Minibinder design against a bacterial nucleotidyltransferase domain

This site mixes exposed aromatic and aliphatic side chains with acidic and basic ones, so a binder has to cover an oily surface without stranding the charges around it. The target is a bacterial nucleotidyltransferase domain-containing protein, and the binder is a 75-residue helical miniprotein. All structures and outcomes here are computed, not measured.

Target sequence: MNIDELKKRLQPVFKKHNIEKVILFGSFARGEASRRSDIDLILVQNTKLRFLDRYDDVLPSFSRALPEWDVDLLIYTPAELKKISNRHFIRQALKEGKVLYESQ

Starting binder: RNRLEVRAEIIEFLRKHPDLSIEDSVERLRTEHGLSASELIWFAEFLAQYYLVENGSGDDEEERRFYRAAEEVLQ

Predicted complex (target, then binder):
């Protein structure tokens, strides 16, 4: 699985769930992924759903699009991401990450 | 078990117990739902973020409390 194939598989998911930005981080972003590596994603979702409800919304679509991979998702609204952007974990993920998708 | 299955269990638990502190939630996930320390470590960031988004004031002390509680199952 390379980054271009990942983008292609996930495009329908991003549109379906109003995802406006996706950041790939971790071993896939560093080019160090193996067949057993997890896919680590931060999703910026434009939604009124509460935090946990976002996962019920998107997880089945991710399972269908990437059935052979373990996917680790963190889902924020734009306002939430801005609020937590100074956290060490988030700063590192944004710094090392690759923007996989961004809507206009 | 894979990470998506563990996450689904954690989500179901959190929905059933919205008023628990993060510390109580971690203890109950470990003891009542059979989640191992290593499984909880995988989702420490998720747990901390859930409590921060749902309950947090945004101050540094509260963030450290949530993060510490999620990681305290480390040996």
């Amino acid at each position: 699985m390379n980054i271009d194939e990942l983008k292609k598989r996930l495009q329908p998911v991003f549109k379906k769930h109003n995802i406006e930005k996706v950041i790939l981080f971790g071993s896939f972003a560093r080019g160090e992924a193996s067949r057993r590596s997890d896919i680590d994603l931060i999703l910026v979702q434009n939604t009124k759903l509460r935090f946990l409800d976002r996962y019920d919304d998107v997880l089945p679509s991710f399972s269908r699009a990437l059935p052979e991979w373990d996917v680790d998702l963190l889902i924020y609204t734009p306002a939430e991401l801005k609020k937590i952007s100074n956290r060490h974990f988030i700063r590192q993920a944004l710094k090392e990450g690759k923007v996989l998708y961004e809507s206009q | 078990r894979n990470r998506l299955e563990v996450r689904a269990e954690i989500i179901e638990f959190l929905r059933k117990h919205p008023d628990l502190s993060i510390e109580d939630s971690v203890e109950r996930l470990r003891t009542e739902h059979g989640l191992s320390a290593s499984e909880l470590i995988w989702f420490a960031e998720f747990l901390a973020q859930y409590y921060l988004v749902e309950n947090g004031s945004g101050d540094d002390e509260e963030e450290r409390r949530f993060y510490r509680a999620a990681e305290e199952v480390l040996q």

At the start, the binder's first and third helices meet around target F51, L52 and Y55. Arginines on the first helix pair with target aspartates, while the third reaches toward target Y76, R87 and F89. Each step mutates the binder and is compared with the working design, the best one so far.

Step 1 tries L14→I, which is predicted to leave the complex about as stable as before. Both isomers rest against target L52, so moving the branch point seems to matter little. Leucine stays.

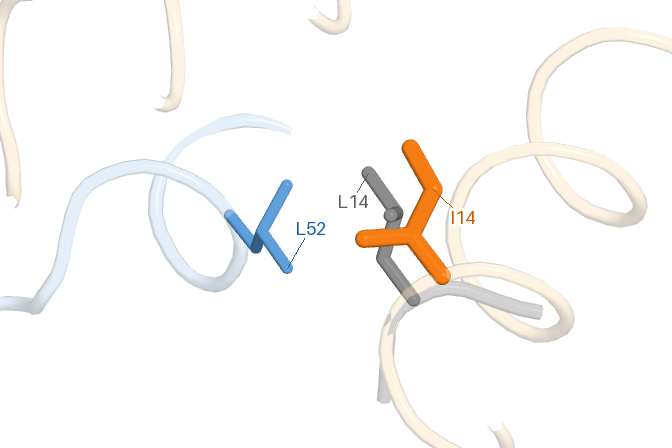
L14→I beside target L52, with the old side chain in gray, the new one in orange and target residues in blue. Only one of the repeated predictions is pictured each time, with dashes for its possible hydrogen bonds; only those that persist from model to model count as bonds in the text.

In step 2, swap in R65→S and predicted binding strengthens. Neither side chain, on the fourth helix, has a steady target contact. Elsewhere, binder Q49 gains contact with target F89, while some contacts go, including the salt bridge from binder E63 to target R87. These shifts do not clearly explain the gain. S65 joins the working design.

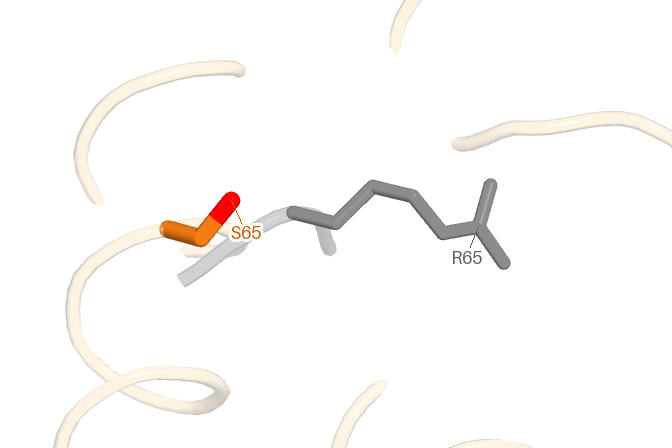
R65→S, with no target residue near enough to draw.

For step 3, L14→Y, the model gives greatly impaired binding. Leucine sits against target L52, whereas tyrosine only grazes it, and binder Q49 loses touch with target L74 and F89. A long, polar-tipped ring probably fits poorly where a compact aliphatic group serves.

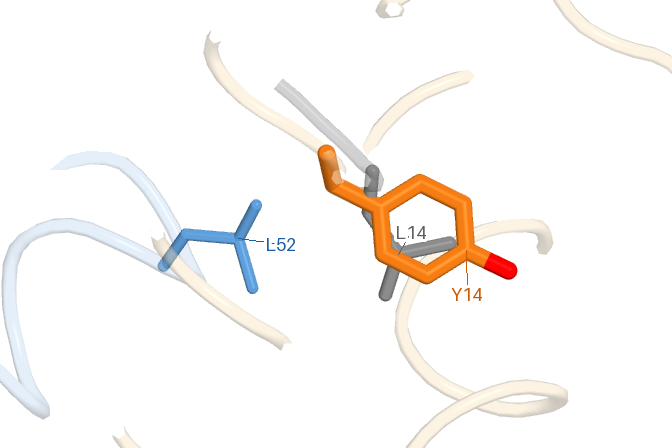
L14→Y beside target L52.

Step 4 combines Q49→E and G58→S, and the variant is expected to bind worse than the working design. On the third helix, glutamate keeps glutamine's contacts with target L74, Y76 and F89, including the hydrogen bond to Y76, and adds a salt bridge to target R87. In the loop, serine loses the backbone hydrogen bond that glycine makes to R87. Either that loss or a charge among nonpolar groups could be responsible.

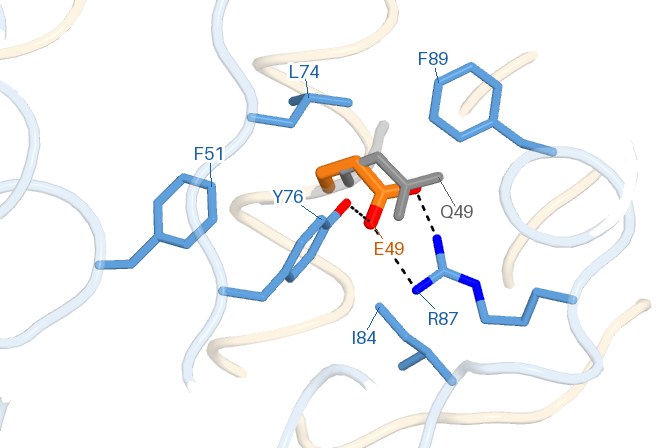
Q49→E among target F51, L74, Y76, R87 and F89.

Step 5 models I11→M with Q49→A, and binding appears essentially unaffected. On the first helix, methionine covers target L52 and Y55 as isoleucine does. Alanine gives up the hydrogen bond to target Y76 and the reach to L74 and F89, but lies against F51 and Y76. That bond seems dispensable here, although methionine could be masking a cost. Neither mutation is kept.

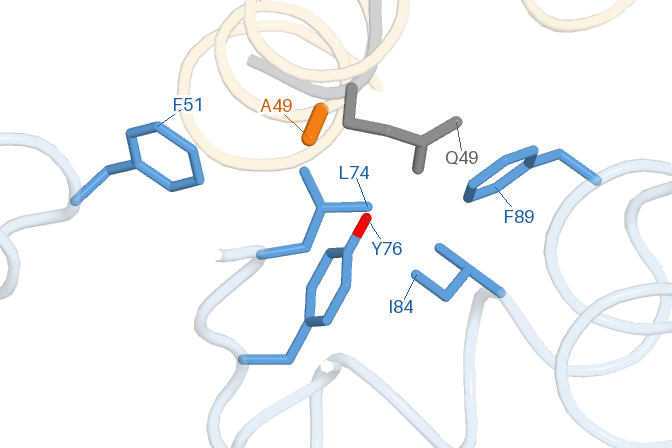
Q49→A among target F51, L74, Y76 and F89.

Step 6, F46→K, is predicted to destabilize the complex severely. From the third helix, phenylalanine nestles among target F51, L52, Y55 and L74. With lysine, the model finds no reliable placement for the binder. Trading a ring for a charge in the middle of this oily patch is the likely cause.

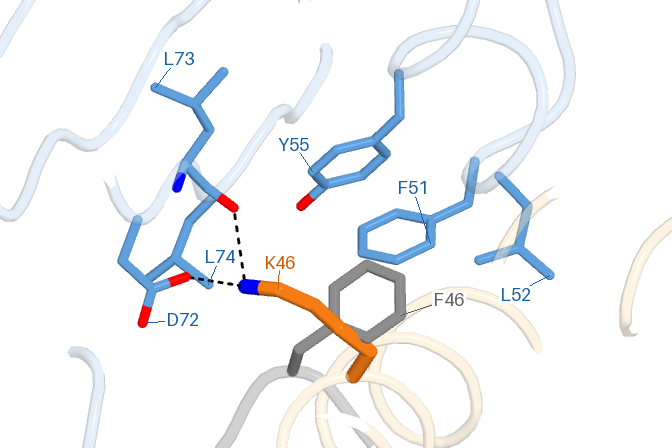
F46→K among target F51, L52, Y55 and L74.

Swap in I11→V and Q49→E at step 7, and the binder is predicted to be far weaker. The shorter valine keeps target L52 but no longer reaches Y55. Glutamate retains the hydrogen bond to target Y76, loses F89 and this time forms no salt bridge. Thinner nonpolar coverage may contribute, but the two mutations cannot be separated.

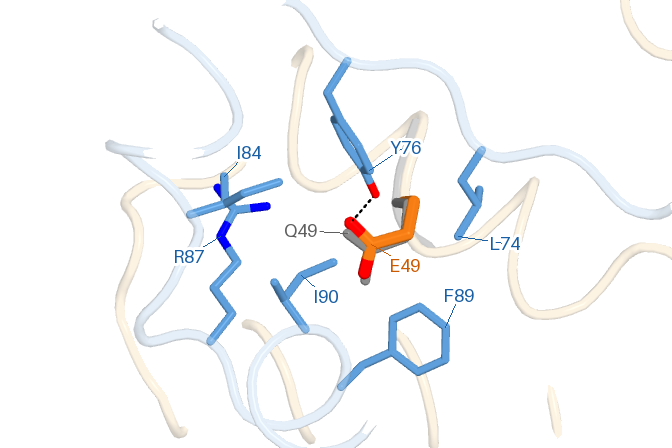
Q49→E near target L74, Y76, R87 and F89.

For step 8, V53→L with E63→G, the model gives impaired binding. On the third helix, leucine touches target F51, Y76 and E80, just as valine does. Glycine removes glutamate's hydrogen bonds to the backbone of target H88 and F89, and may also loosen the fourth helix. That is the more visible loss, though leucine may share the blame.

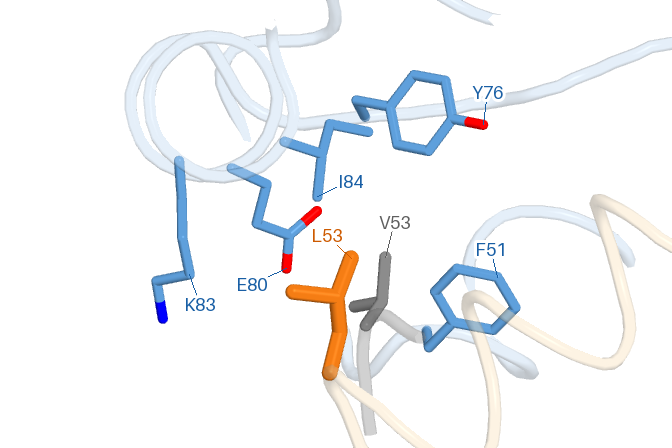
V53→L near target F51, Y76 and E80.

Step 9 pairs V53→Y with E54→D, and the variant is expected to bind worse than the working design. Tyrosine retains target E80 but loses F51 and Y76. Aspartate trades glutamate's contact with target F51 for a salt bridge to R50. The ion pair apparently does not repay the lost coverage of the rings.

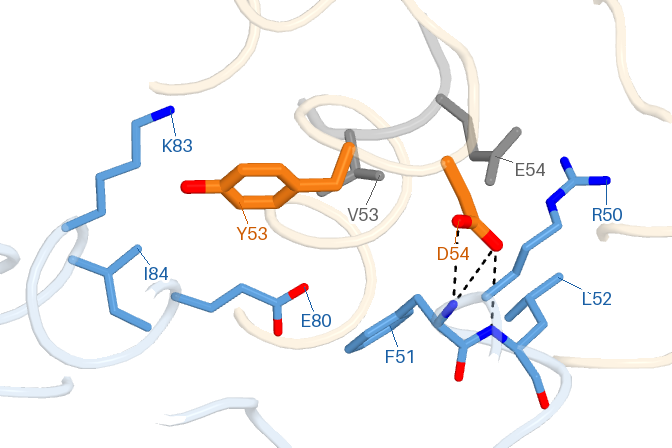
V53→Y and E54→D near target R50, F51 and E80, with the old binder overlaid on the new pose.

Step 10 models E54→R alone, and it appears to impair binding. Glutamate lies along target F51, while arginine finds no steady partner. It may also be repelled by target R50, which an acid at this position can pair with.

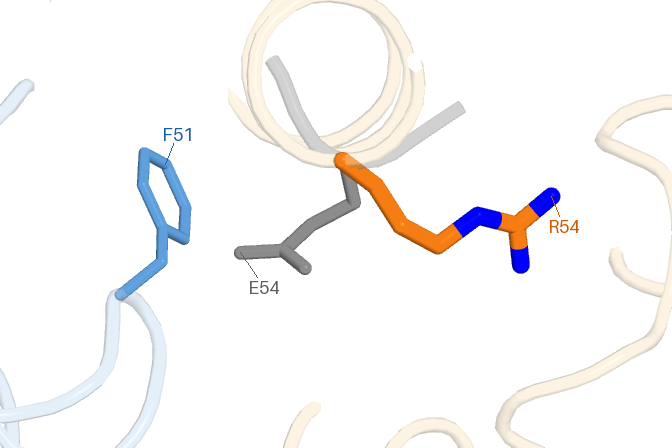
E54→R beside target F51.

Step 11, L4→F with E54→F, is predicted to destabilize the complex greatly. Early in the first helix, leucine only brushes target S63, whereas phenylalanine meets L59 and P60. The ring at 54 keeps the contact with target F51 but removes the acid. Binder F46 loses target L74, so the added bulk may unseat the central contacts, though which ring matters is unresolved.

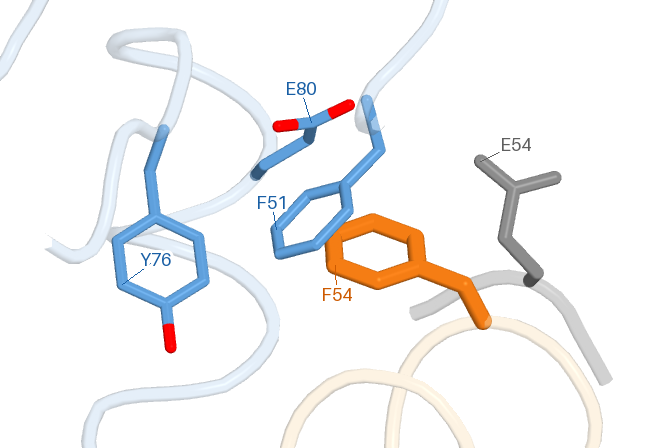
E54→F near target F51, Y76 and E80.

In step 12, swap in Q49→M and predicted binding weakens. Methionine lies against target F51, Y76, E80 and I84, abandoning L74, F89 and the hydrogen bond to Y76. Binder F46 also loses target L74, and binder G58 its bond to target R87. Since alanine is tolerated in step 5, the cause may be a long side chain disturbing its neighbors, more than the missing Y76 bond.

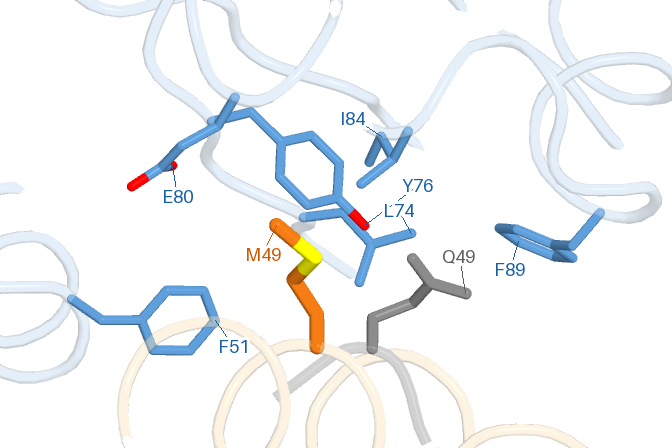
Q49→M among target F51, L74, Y76, E80, I84 and F89.

For step 13, L14→V, the model gives impaired binding. Valine still touches target L52, but binder F46 loses target L74. Taken with isoleucine and tyrosine, this suggests that position 14 needs an aliphatic group close to leucine's size.

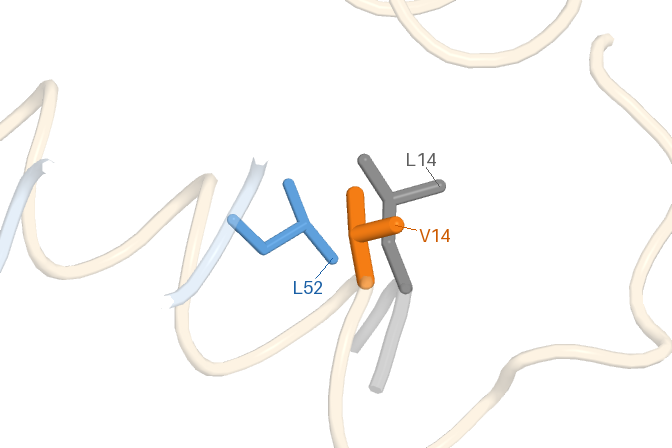
L14→V beside target L52.

Step 14 combines Q49→I and Y50→E, and the variant is expected to bind far worse than the working design. No dependable pose emerges, so the new contacts are unknown. Tyrosine covers target F51 and L52, and a carboxylate there is a plausible liability, but isoleucine also removes glutamine's hydrogen bond to target Y76.

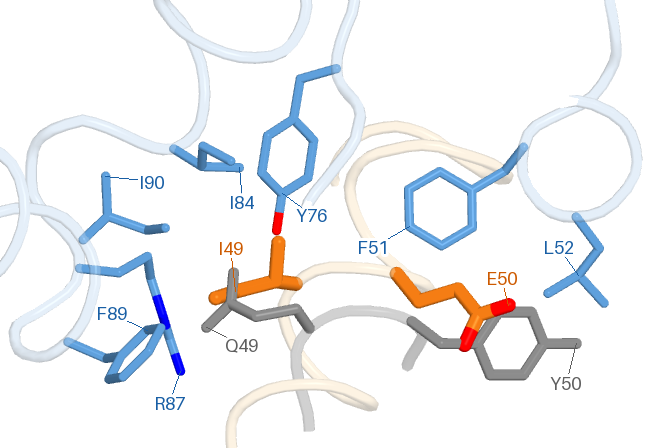
Q49→I and Y50→E near target F51, L52, Y76 and F89.

Step 15 models Y50→L with E54→D, and the pair appears to impair binding. Leucine preserves tyrosine's contacts with target F51 and L52. The shorter aspartate loses F51 and here has no steady partner, which makes it the likelier cause, although it is never tested alone.

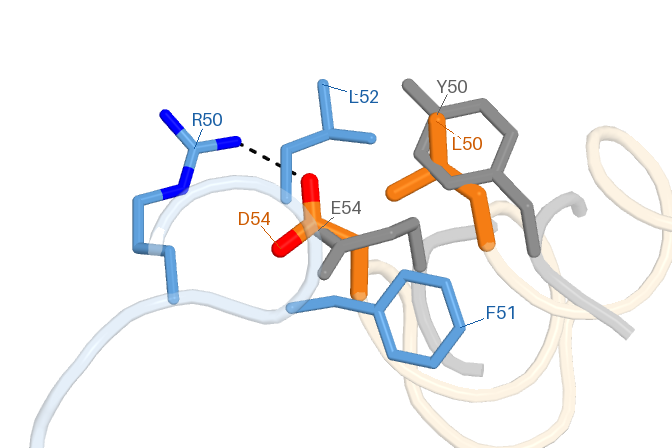
Y50→L and E54→D near target R50, F51 and L52.

Step 16, R15→Y, is predicted to destabilize the complex severely. From the first helix, arginine forms salt bridges with target D53 and D56 and hydrogen-bonds to the backbone of target L52. With tyrosine, the binder has no convincing placement, probably because a neutral ring cannot satisfy this acidic spot.

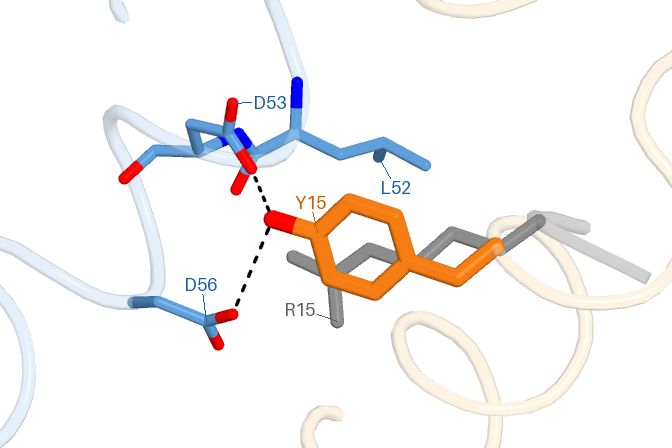
R15→Y near target L52, D53 and D56.

Swap in I10→Q at step 17, and the binder is predicted to be stronger. Neither residue contacts the target steadily. Along the same helix, binder L4 gains target F62, and binder R3 gains contacts with target D38 and the D70 backbone while losing its salt bridge to D72. The first helix may be settling differently, but the cause is uncertain. Q10 joins the working design.

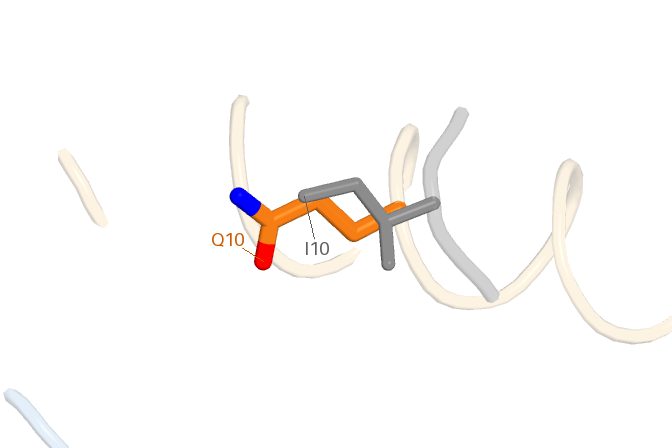
I10→Q, with no target residue near enough to draw.

For step 18, Q49→L with D60→E, the model gives greatly impaired binding. Leucine turns toward target F51, Y76 and I84, losing L74, F89 and the Y76 hydrogen bond, much as methionine does. On the fourth helix, glutamate fails to keep aspartate's hydrogen bond to the backbone of target H88. The whole binder shifts, and either mutation could be responsible.

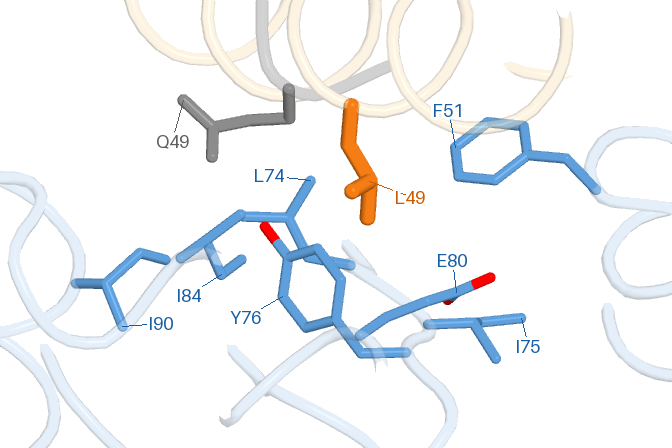
Q49→L among target F51, L74, Y76 and I84.

Step 19 combines E45→H and Y50→L, and the variant is expected to bind better than the working design. On the third helix, glutamate touches target F89 but sits close to the like charge of target D72. Histidine keeps F89 without that repulsion, while leucine again covers target F51 and L52. Relief of the repulsion is a plausible explanation, but neither mutation is isolated. Both are kept.

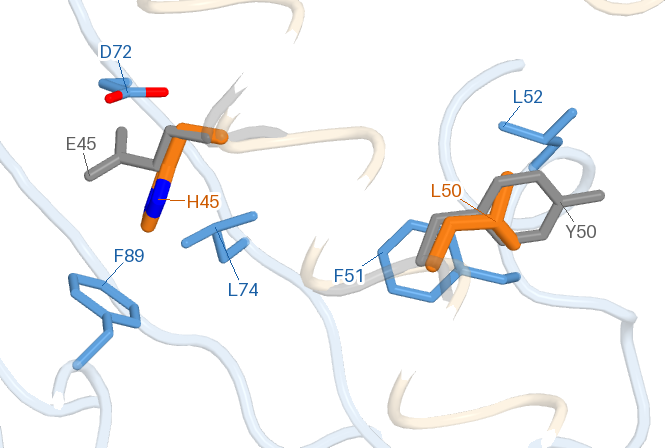
E45→H and Y50→L near target F51, L52, D72 and F89.

The best design overall carries I10→Q, E45→H, Y50→L and R65→S. It has a confidently modeled interface and is predicted to bind far better than the start.

Final binder: RNRLEVRAEQIEFLRKHPDLSIEDSVERLRTEHGLSASELIWFAHFLAQLYLVENGSGDDEEERSFYRAAEEVLQ

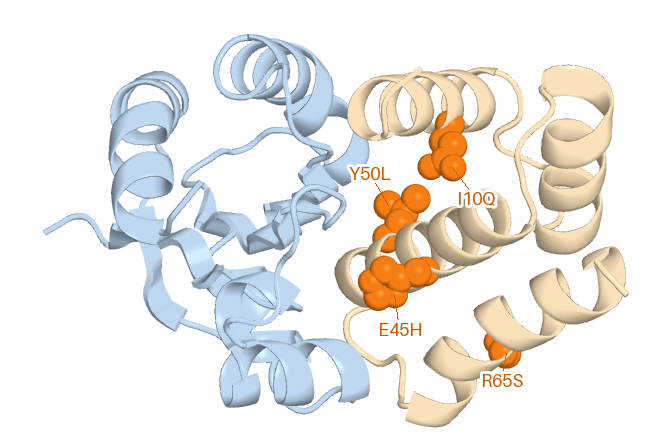
The final complex, with the target in pale blue, the binder in pale orange and the side chains changed from the start as orange spheres.

The predictions favor a well-fitted nonpolar center over target F51, L52, Y55 and L74. On the binder, that means phenylalanine at 46, leucine or isoleucine at 14, isoleucine or perhaps methionine at 11, leucine or tyrosine at 50, and valine at 53. Glutamine suits 49, beside target Y76, and alanine may be tolerated there.

Around that center, they favor binder R15 against target D53 and D56, binder E54 near target R50 and F51, and, more tentatively, histidine at 45 near target D72. Binder G58 and D60, which hydrogen-bond to target R87 and the H88 backbone, look worth keeping, as does binder E63. Polar residues are favored at binder 10 and 65, although neither touches the target steadily. The predictions argue against putting charge into the oily center, adding bulk at its edges, or giving up existing contacts for an extra salt bridge.